# Mutating an antibody Fv against the toxin MazF

The target is the toxin MazF from Lactobacillaceae: MVEKTLIIEQGKIYWIDAEPHAGREEGGHSPRSGNIRRPVLVISNNRYNVGGMALVFPITSIKKMSRYLLPLKLKKPLQIILTQILGYDMVARRAKPSGFSVTSEQLDYLKQIVVHSV

The starting Fv, numbered sequentially along each chain: VH: EVQLVESGGGLVKPGGSLRLSCAASGFTFSDYAMHWVRQTPEKRLEWVATIGLDSSDTYFPDSVKGRFTISRDNAKNSLYLQMNSLRAEDTAVYYCARLYTGAFIGLSVILDVWGQGTTVTVSS VL: DIVMTQTPLSLSVTPGQPASISCKSSQRLIFDDDDNFLNWYLQKPGQSPQLLIYYASERFSGVPDRFSGSGSGTDFTLKISRVEAEDVGVYYCMQGFEVPLTFGGGTKVEIK

Predicted complex (target, then binder):
Amino acid sequence: MVEKTLIIEQGKIYWIDAEPHAGREEGGHSPRSGNIRRPVLVISNNRYNVGGMALVFPITSIKKMSRYLLPLKLKKPLQIILTQILGYDMVARRAKPSGFSVTSEQLDYLKQIVVHSV
Amino acid sequence: EVQLVESGGGLVKPGGSLRLSCAASGFTFSDYAMHWVRQTPEKRLEWVATIGLDSSDTYFPDSVKGRFTISRDNAKNSLYLQMNSLRAEDTAVYYCARLYTGAFIGLSVILDVWGQGTTVTVSS
Amino acid sequence: DIVMTQTPLSLSVTPGQPASISCKSSQRLIFDDDDNFLNWYLQKPGQSPQLLIYYASERFSGVPDRFSGSGSGTDFTLKISRVEAEDVGVYYCMQGFEVPLTFGGGTKVEIK
Repeated sequence: MVEKTLIIEQGKIYWIDAEPHAGREEGGHSPRSGNIRRPVLVISNNRYNVGGMALVFPITSIKKMSRYLLPLKLKKPLQIILTQILGYDMVARRAKPSGFSVTSEQLDYLKQIVVHSV
Repeated sequence: EVQLVESGGGLVKPGGSLRLSCAASGFTFSDYAMHWVRQTPEKRLEWVATIGLDSSDTYFPDSVKGRFTISRDNAKNSLYLQMNSLRAEDTAVYYCARLYTGAFIGLSVILDVWGQGTTVTVSS
Repeated sequence: DIVMTQTPLSLSVTPGQPASISCKSSQRLIFDDDDNFLNWYLQKPGQSPQLLIYYASERFSGVPDRFSGSGSGTDFTLKISRVEAEDVGVYYCMQGFEVPLTFGGGTKVEIK
């Protein structure tokens, strides 16, 4: 079996496997199949990501308006959860690109959120 | 009328290069992500490239990664596919296609407009 | 990669009779227990593909209502309630869920 190299790029949205026991149940399942996929936005830079670990913001379909949520530029009201930056092993979580990314303006804003949170 | 017209196909030897173009009209090209999809002689459809609104936002399958590049010139309403190190298995009709934006559902790739295609033959 | 499997490979239909095409994915295409990222395309003879159905069941603008899509998760069906001569061609399903975007192998529909 030829192992494919996953390249994780800042600003892109990936589908990942959800953890079965994730504490906040955003769509909230621990399926036997392990086939629940959740979208995340990669905020860590490409150098950080080379090892397969990435810092991400989760994306939710929950329709609550809050200063802690940043809307995506999509027709569906999907939102980035600004208070939940997470470190994930993107290889272990079988990350695959969605084919979508945030705008450069949104990426700059998200970077400022990270800077001001540490 | 929304239109996509591909050009640049032809006969090329293995290891060669070819640049495909896609001319867009009838819509605001810069507002749409664009895709290339090819159809093999066996009539299978294979996605080969995506470019987002930002020219650096690109995606490729492993079969063409590192050999193909995708670009756009929004001022000329044009999409390009540069194909290098061509192989026999790259022989196909190449279509450009537009991401549908009328759906309320985000993060789903839906291709609403396709060009008529341009034929690439890679043969000794 | 998500594998898309279509059956049958070909289908010969008497005009006015129904047709049914199956598409199965190796992975669930549903997001948020709601939307299925499954598209159906028709390629008529000598033409490029055209969008028929998106989100598994939504008819694209201008598509006749004799076309309907159904299914969820990994199992999807395209139905034509009464096949007409203009429906001849190859039907493809496609997952729009994740890269690499993948198509089914196609189902050729012909009139007897």

Every structure and every verdict on binding below comes from computation, and none from experiment.

## Candidate 1

Mutating heavy Tyr59 to Trp, heavy Ser108 to Arg and light Phe97 to Leu makes predicted affinity much lower. In the starting design, heavy Tyr59 rests against target Lys12, Pro97 and Gly99 and hydrogen-bonds to the backbone of target Phe100, a residue that heavy Ser108 only grazes. Light Phe97 lies against target Trp15 and Arg37. The candidate cannot be placed reliably, perhaps because two aromatic contacts change at once. The starting Fv remains the working design.

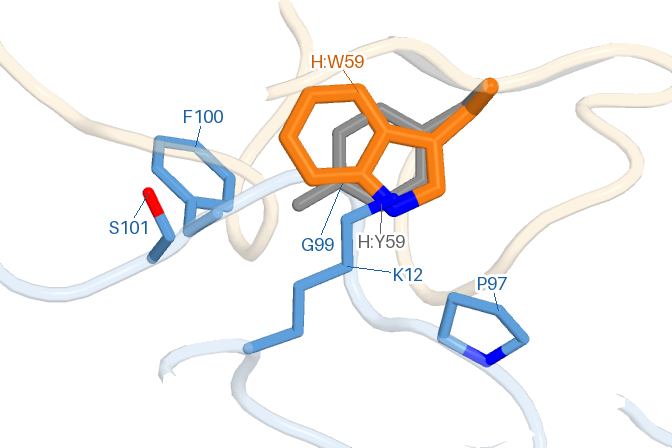
Heavy Tyr59 to Trp, overlaid on the earlier pose, with the old side chain gray, the new one orange and target Lys12, Pro97 and Phe100 blue. Throughout, dashed lines are the polar contacts of just the one model drawn; a bond that most other predictions lack is treated as absent in the text.

## Candidate 2

Heavy Thr101 to Ser with heavy Ala103 to Leu gives a poorer predicted binder. Both original residues merely brush target Lys75, and the model finds no dependable pose for the candidate. These faint contacts do not explain the loss.

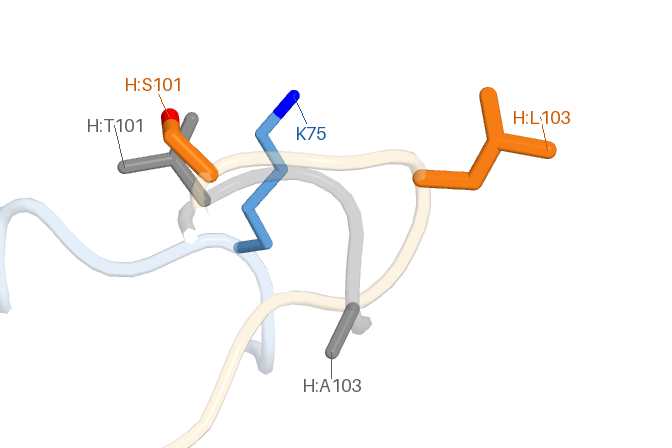
Heavy Thr101 to Ser and Ala103 to Leu, overlaid on the earlier pose near target Lys75.

## Candidate 3

With heavy Thr101 to Gly and light Phe31 to Arg, the Fv is far less likely to bind, by the model. Light Phe31 covers a nonpolar patch formed by target Trp15, Pro39 and Leu78. Arginine would bring a charge onto that patch, while glycine could loosen CDR-H3. Both explanations are inferences, since no reliable complex emerges.

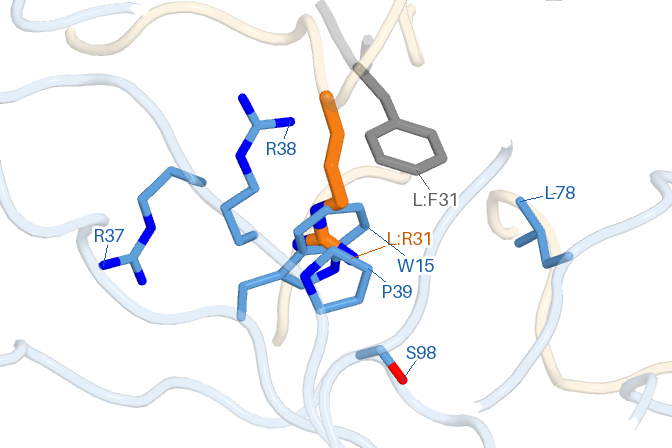
Light Phe31 to Arg, superimposed on the earlier pose beside target Trp15, Pro39 and Leu78.

## Candidate 4

The combination of heavy Leu107 to Asn, light Phe97 to His and light Val99 to Tyr is predicted to be severely damaging. Heavy Leu107, in CDR-H3, nestles among target Ile13, Trp15, Pro39, Leu74, Leu78 and Phe100, a hydrophobic pocket that probably suits a polar amide poorly. In CDR-L3, Phe97 and Val99 make backbone hydrogen bonds to target Trp15 and Pro97, respectively. The new pose is uncertain, and the three effects cannot be separated.

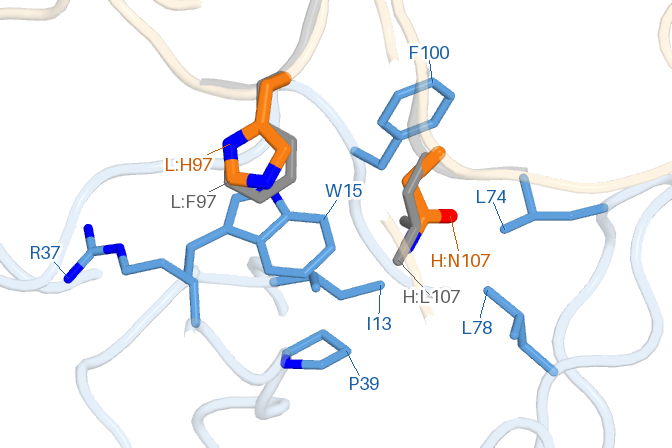
Heavy Leu107 to Asn and light Phe97 to His, overlaid on the earlier pose with target Trp15, Arg37 and Phe100.

## Candidate 5

Predicted affinity falls sharply on mutating heavy Tyr59 to Asn and heavy Thr101 to Ile. Asparagine is probably too short to both cover target Pro97 and reach the target Phe100 backbone as tyrosine does, although there is no trustworthy pose to confirm this. The working design is still the starting Fv.

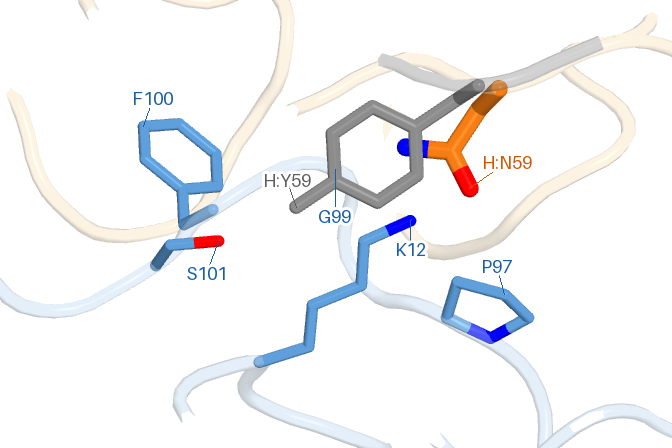
Heavy Tyr59 to Asn, with target Lys12, Pro97, Gly99 and Phe100.

## Candidate 6

Heavy Ile105 to Ser with heavy Val109 to Ser yields a better predicted binder. Heavy position 105 grazes target Lys76 both before and after. Heavy Ser109 gives up valine's packing against target Phe100 and only skims it and target Ser98. The contacts do not account for the gain, though a more polar CDR-H3 may suit partly exposed positions. Both serines enter the working design.

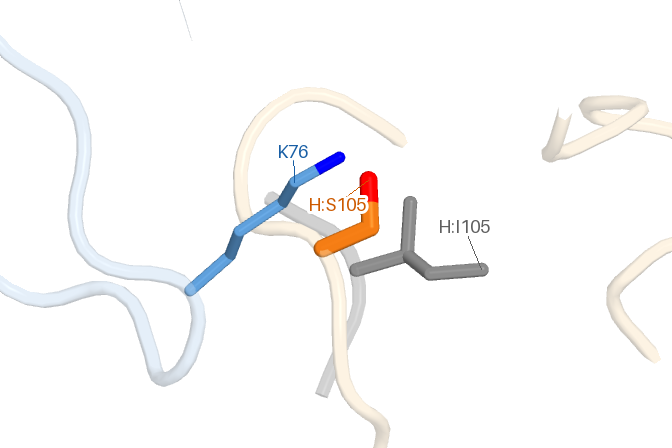
Heavy Ile105 to Ser, beside target Lys76.

## Candidate 7

Together, heavy Tyr59 to Phe, heavy Leu99 to Ile and light Asp32 to Pro leave predicted affinity much lower. Phenylalanine lacks the hydroxyl that bonds to the target Phe100 backbone, and isoleucine reshapes another contact with that residue. Proline cannot reproduce aspartate's hydrogen bond to target Ser61 and may distort CDR-L1. Any of these could contribute, as the model settles on no clear arrangement.

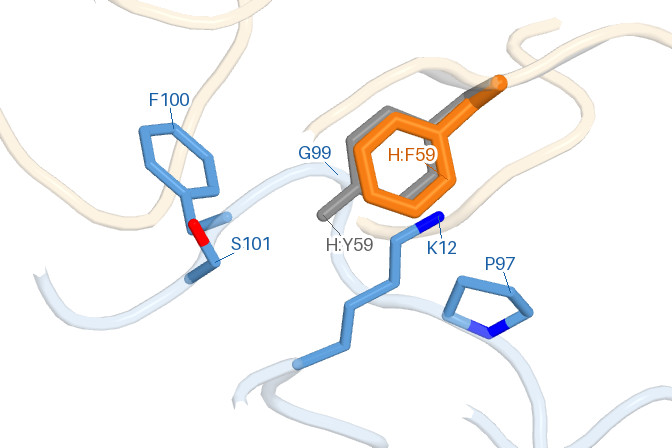
Heavy Tyr59 to Phe, superimposed on the earlier pose near target Pro97, Phe100 and Ser101.

## Candidate 8

Pairing heavy Tyr59 to Phe with heavy Leu107 to Phe is predicted to be damaging. Heavy Phe59 keeps its ring against the target but loses the hydrogen bond. Heavy Phe107 retains leucine's partners and also reaches target Ile59 and Leu72, while heavy Asp54 gains a hydrogen bond to target Ser104. Extra contacts need not help: the missing hydroxyl or a crowded pocket may outweigh them. Neither mutation is kept.

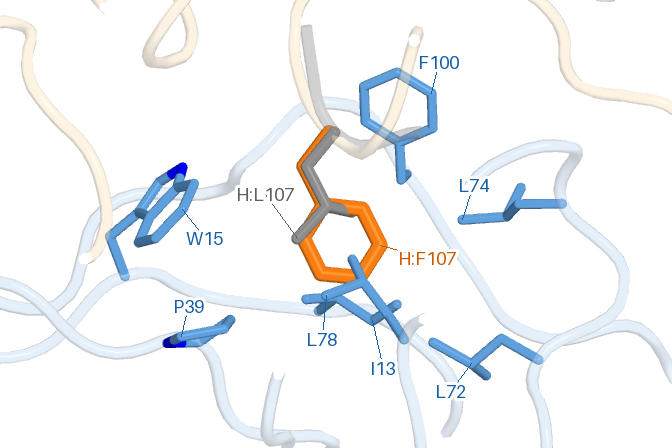
Heavy Leu107 to Phe, among target Ile13, Trp15, Leu72, Leu74 and Phe100.

## Candidate 9

Heavy Gly106 to Pro and light Phe31 to Tyr produce a far poorer predicted binder. The glycine lightly touches target Leu74, Lys76 and Phe100 and directly precedes heavy Leu107, so a rigid proline might misdirect that leucine. Tyrosine preserves the ring that faces target Trp15 and looks the milder mutation, but the pose is unresolved and neither is tested alone.

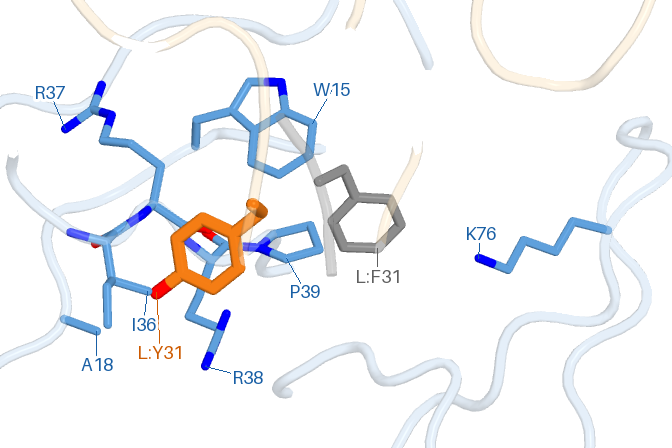
Light Phe31 to Tyr, overlaid on the earlier pose with target Trp15, Arg38 and Pro39.

## Candidate 10

Predicted affinity is higher after mutating heavy Asp54 to Glu, light Asp34 to Glu and light Leu101 to His. None of the replaced residues holds a steady target contact in the working design. Heavy Glu54, one methylene longer, now lies against target Thr103 and Ser104 and hydrogen-bonds to the latter's side chain and backbone. Heavy Tyr59 adds packing with target Phe100 and a hydrogen bond to target Ser101. Light Glu34 finds no lasting partner, and light His101 just brushes target Ser98. The longer reach in CDR-H2 is a plausible but unisolated cause, and all three mutations carry forward.

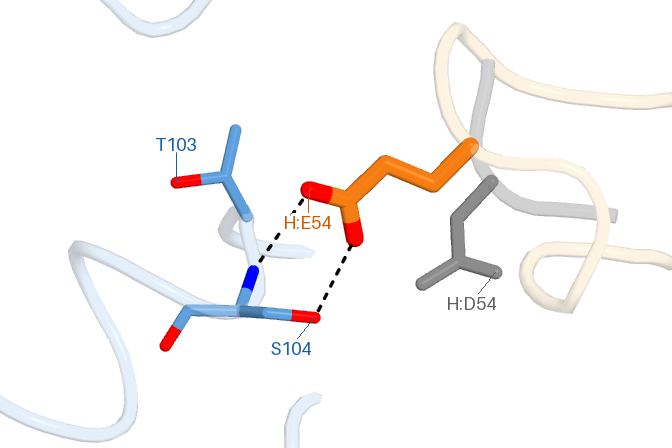
Heavy Asp54 to Glu, with target Thr103 and Ser104.

## Candidate 11

With heavy Phe104 to Glu and heavy Ser109 to Val, the Fv is more likely to bind, by the model. Glutamate replaces an unengaged ring and sits just within reach of target Lys76, where opposite charges may help. Valine restores packing against target Phe100. The backbones of heavy Thr101 and Ser105 also gain hydrogen bonds to target Lys75 and Lys76, respectively, suggesting a better-seated loop. This becomes the working design.

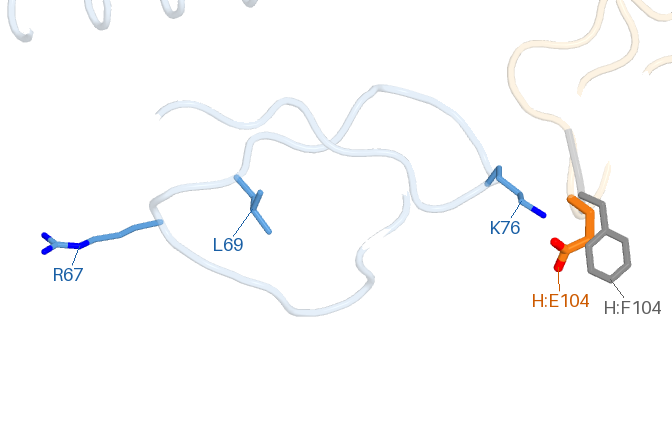
Heavy Phe104 to Glu, with target Arg67, Leu69 and Lys76.

## Candidate 12

Light Phe97 to Leu with light Glu98 to Asp is predicted to be highly damaging. Leucine keeps the packing and backbone hydrogen bond with target Trp15, but no longer lies against target Arg37. The shorter aspartate still touches target Lys96 but loses the salt bridge to that same arginine. Both mutations thus release target Arg37, a likely reason for the drop. Heavy Thr101 also loses its bond to target Lys75.

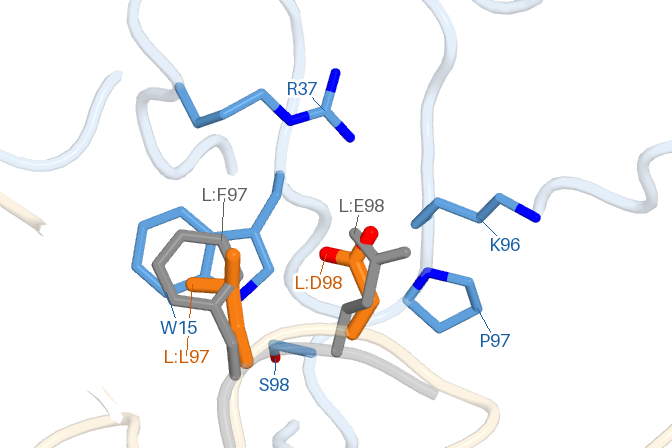
Light Phe97 to Leu and Glu98 to Asp, with target Trp15, Arg37 and Lys96.

## Candidate 13

Mutating heavy Leu99 to Met, heavy Glu104 to Tyr and light Phe31 to Met lowers predicted affinity greatly. Both methionines keep their predecessors' partners. Heavy Tyr104 leans on target Lys75, while heavy Thr101 loses its hydrogen bond to that lysine. These shifts hardly explain so large a loss. Flexible methionines may fit less snugly, and removing the negative charge near target Lys76 may matter.

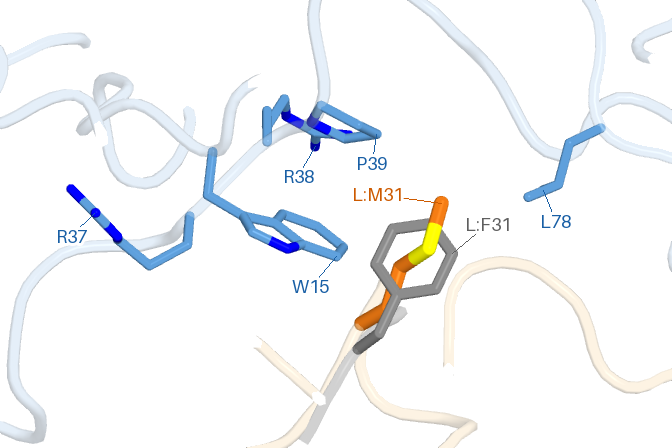
Light Phe31 to Met, beside target Trp15, Pro39 and Leu78.

## Candidate 14

Heavy Glu54 to Asp, heavy Gly106 to Asp and heavy Ser108 to Thr make a poorer predicted binder. Shortening heavy residue 54 removes its hydrogen bonds to target Ser104, consistent with reach mattering there. Heavy Asp106 presses against target Leu74 and Lys75, placing a charge beside the hydrophobic pocket, and the bond from heavy Thr101 to target Lys75 disappears. Heavy Thr108, like serine, only skims target Phe100.

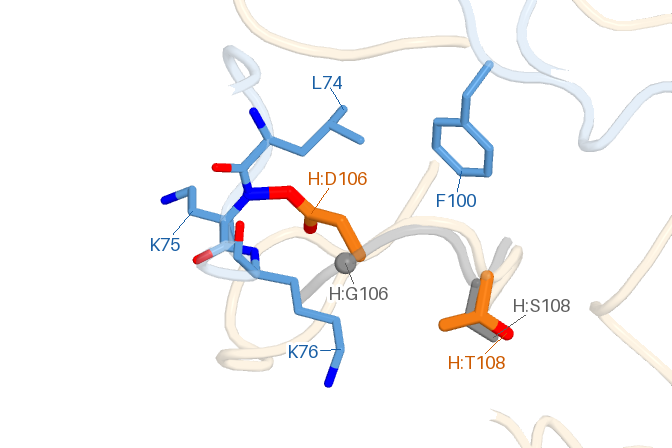
Heavy Gly106 to Asp and Ser108 to Thr, with target Leu74, Lys75 and Phe100.

## Candidate 15

The model rates an Fv with heavy Asp57 to Asn, heavy Tyr59 to His and light Phe97 to Gln much less likely to bind. Heavy Asn57 keeps its hydrogen bond to target Ser101 and adds one to the target Gly99 backbone. However, heavy His59 loses tyrosine's bonds to target Phe100 and Ser101, light Gln97 lets go of target Arg37, and light Asp1 loses its salt bridge to target Lys96. The smaller replacements apparently cannot span what the two original rings cover.

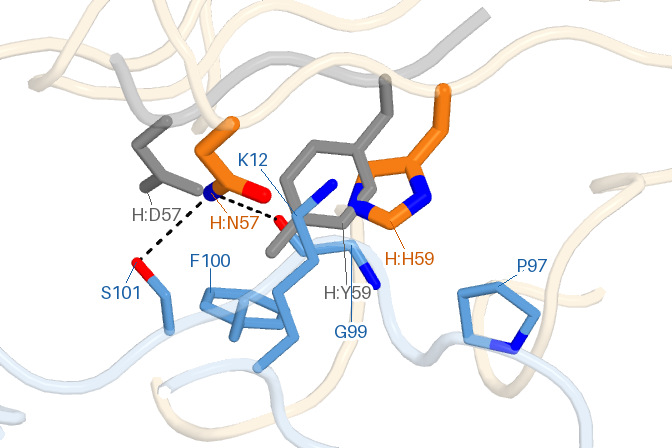
Heavy Asp57 to Asn and Tyr59 to His, with target Gly99, Phe100 and Ser101.

## Candidate 16

Predicted affinity is far lower with heavy Asp57 to Thr, light Gln27 to Tyr and light His101 to Gln. Light Tyr27 gains packing against target Arg37, and light Gln101 bonds to the target Ser98 backbone. Meanwhile, heavy Thr57 loses the hydrogen bond to target Ser101, heavy Thr101 loses its bond to target Lys75, and heavy Leu107 slips off target Ile13. The light-chain gains seem not to repay the heavy-chain losses. Candidate 11 remains the working design.

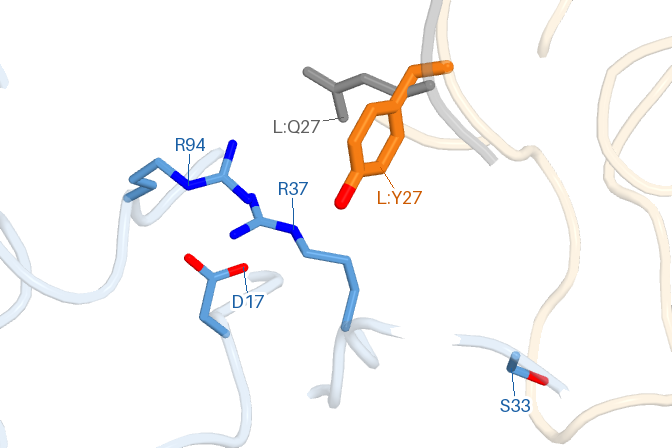
Light Gln27 to Tyr, with target Ser33, Arg37 and Arg94.

## Candidate 17

Combining heavy Thr101 to Tyr, heavy Val109 to Thr and light Phe31 to Tyr is predicted to be advantageous. Heavy Tyr101 trades a backbone hydrogen bond for packing against target Lys75, whose backbone now bonds to heavy Ser105. Heavy Thr109 only grazes target Ser98 and Phe100. Light Tyr31 preserves the contacts with target Trp15, Pro39 and Leu78, which suggests that proline was the main problem in candidate 9. A closer hold on target Lys75 may explain the gain, though no mutation is isolated. All three are kept.

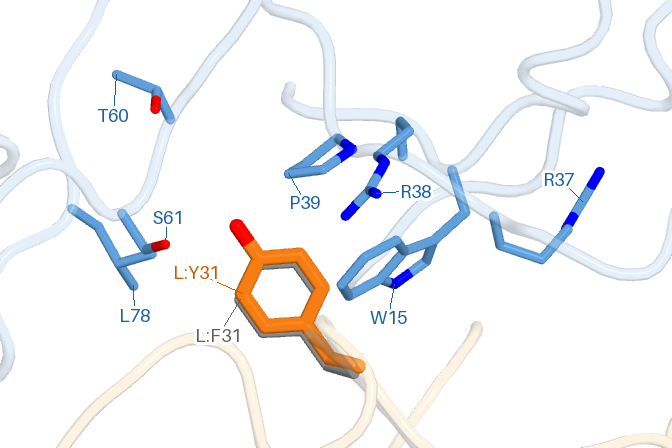
Light Phe31 to Tyr, with target Trp15, Pro39, Ser61 and Leu78.

## What the predictions favor

Candidate 17 is the best design overall, with a confidently modelled interface and much higher predicted affinity than the starting Fv.

Its sequence: VH: EVQLVESGGGLVKPGGSLRLSCAASGFTFSDYAMHWVRQTPEKRLEWVATIGLESSDTYFPDSVKGRFTISRDNAKNSLYLQMNSLRAEDTAVYYCARLYYGAESGLSTILDVWGQGTTVTVSS VL: DIVMTQTPLSLSVTPGQPASISCKSSQRLIYDDEDNFLNWYLQKPGQSPQLLIYYASERFSGVPDRFSGSGSGTDFTLKISRVEAEDVGVYYCMQGFEVPHTFGGGTKVEIK

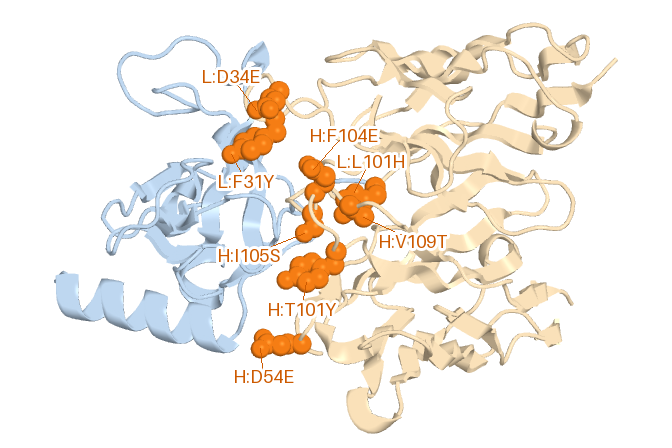
The final complex, with MazF pale blue, the Fv pale orange and side chains that differ from the start as orange spheres.

The predictions favor a nonpolar center around target Trp15, Pro39 and Phe100. It takes leucines at heavy 99 and 107, phenylalanine or tyrosine at light 31, and phenylalanines at light 37 and 97. Heavy 59 does best as tyrosine, which supplies both a ring and a hydrogen-bonding hydroxyl.

Around that center, they favor polar side chains of suitable length: heavy Glu54 for target Ser104, heavy Asp57 for target Ser101 and light Glu98 for target Arg37. Other acidic residues meet the basic rim, with light Asp32 pairing with target Arg38, and heavy Glu104 and light Asp35 with target Lys76. Heavy Tyr101 and Ser105 hold target Lys75, while heavy 109 accepts serine, valine or threonine.

Since the mutations come in groups, the cautions are inferences. Avoid charged or small polar residues in the center, proline at heavy 106 or light 32, shorter acids at heavy 54 or light 98, and added contacts that cost established hydrogen bonds.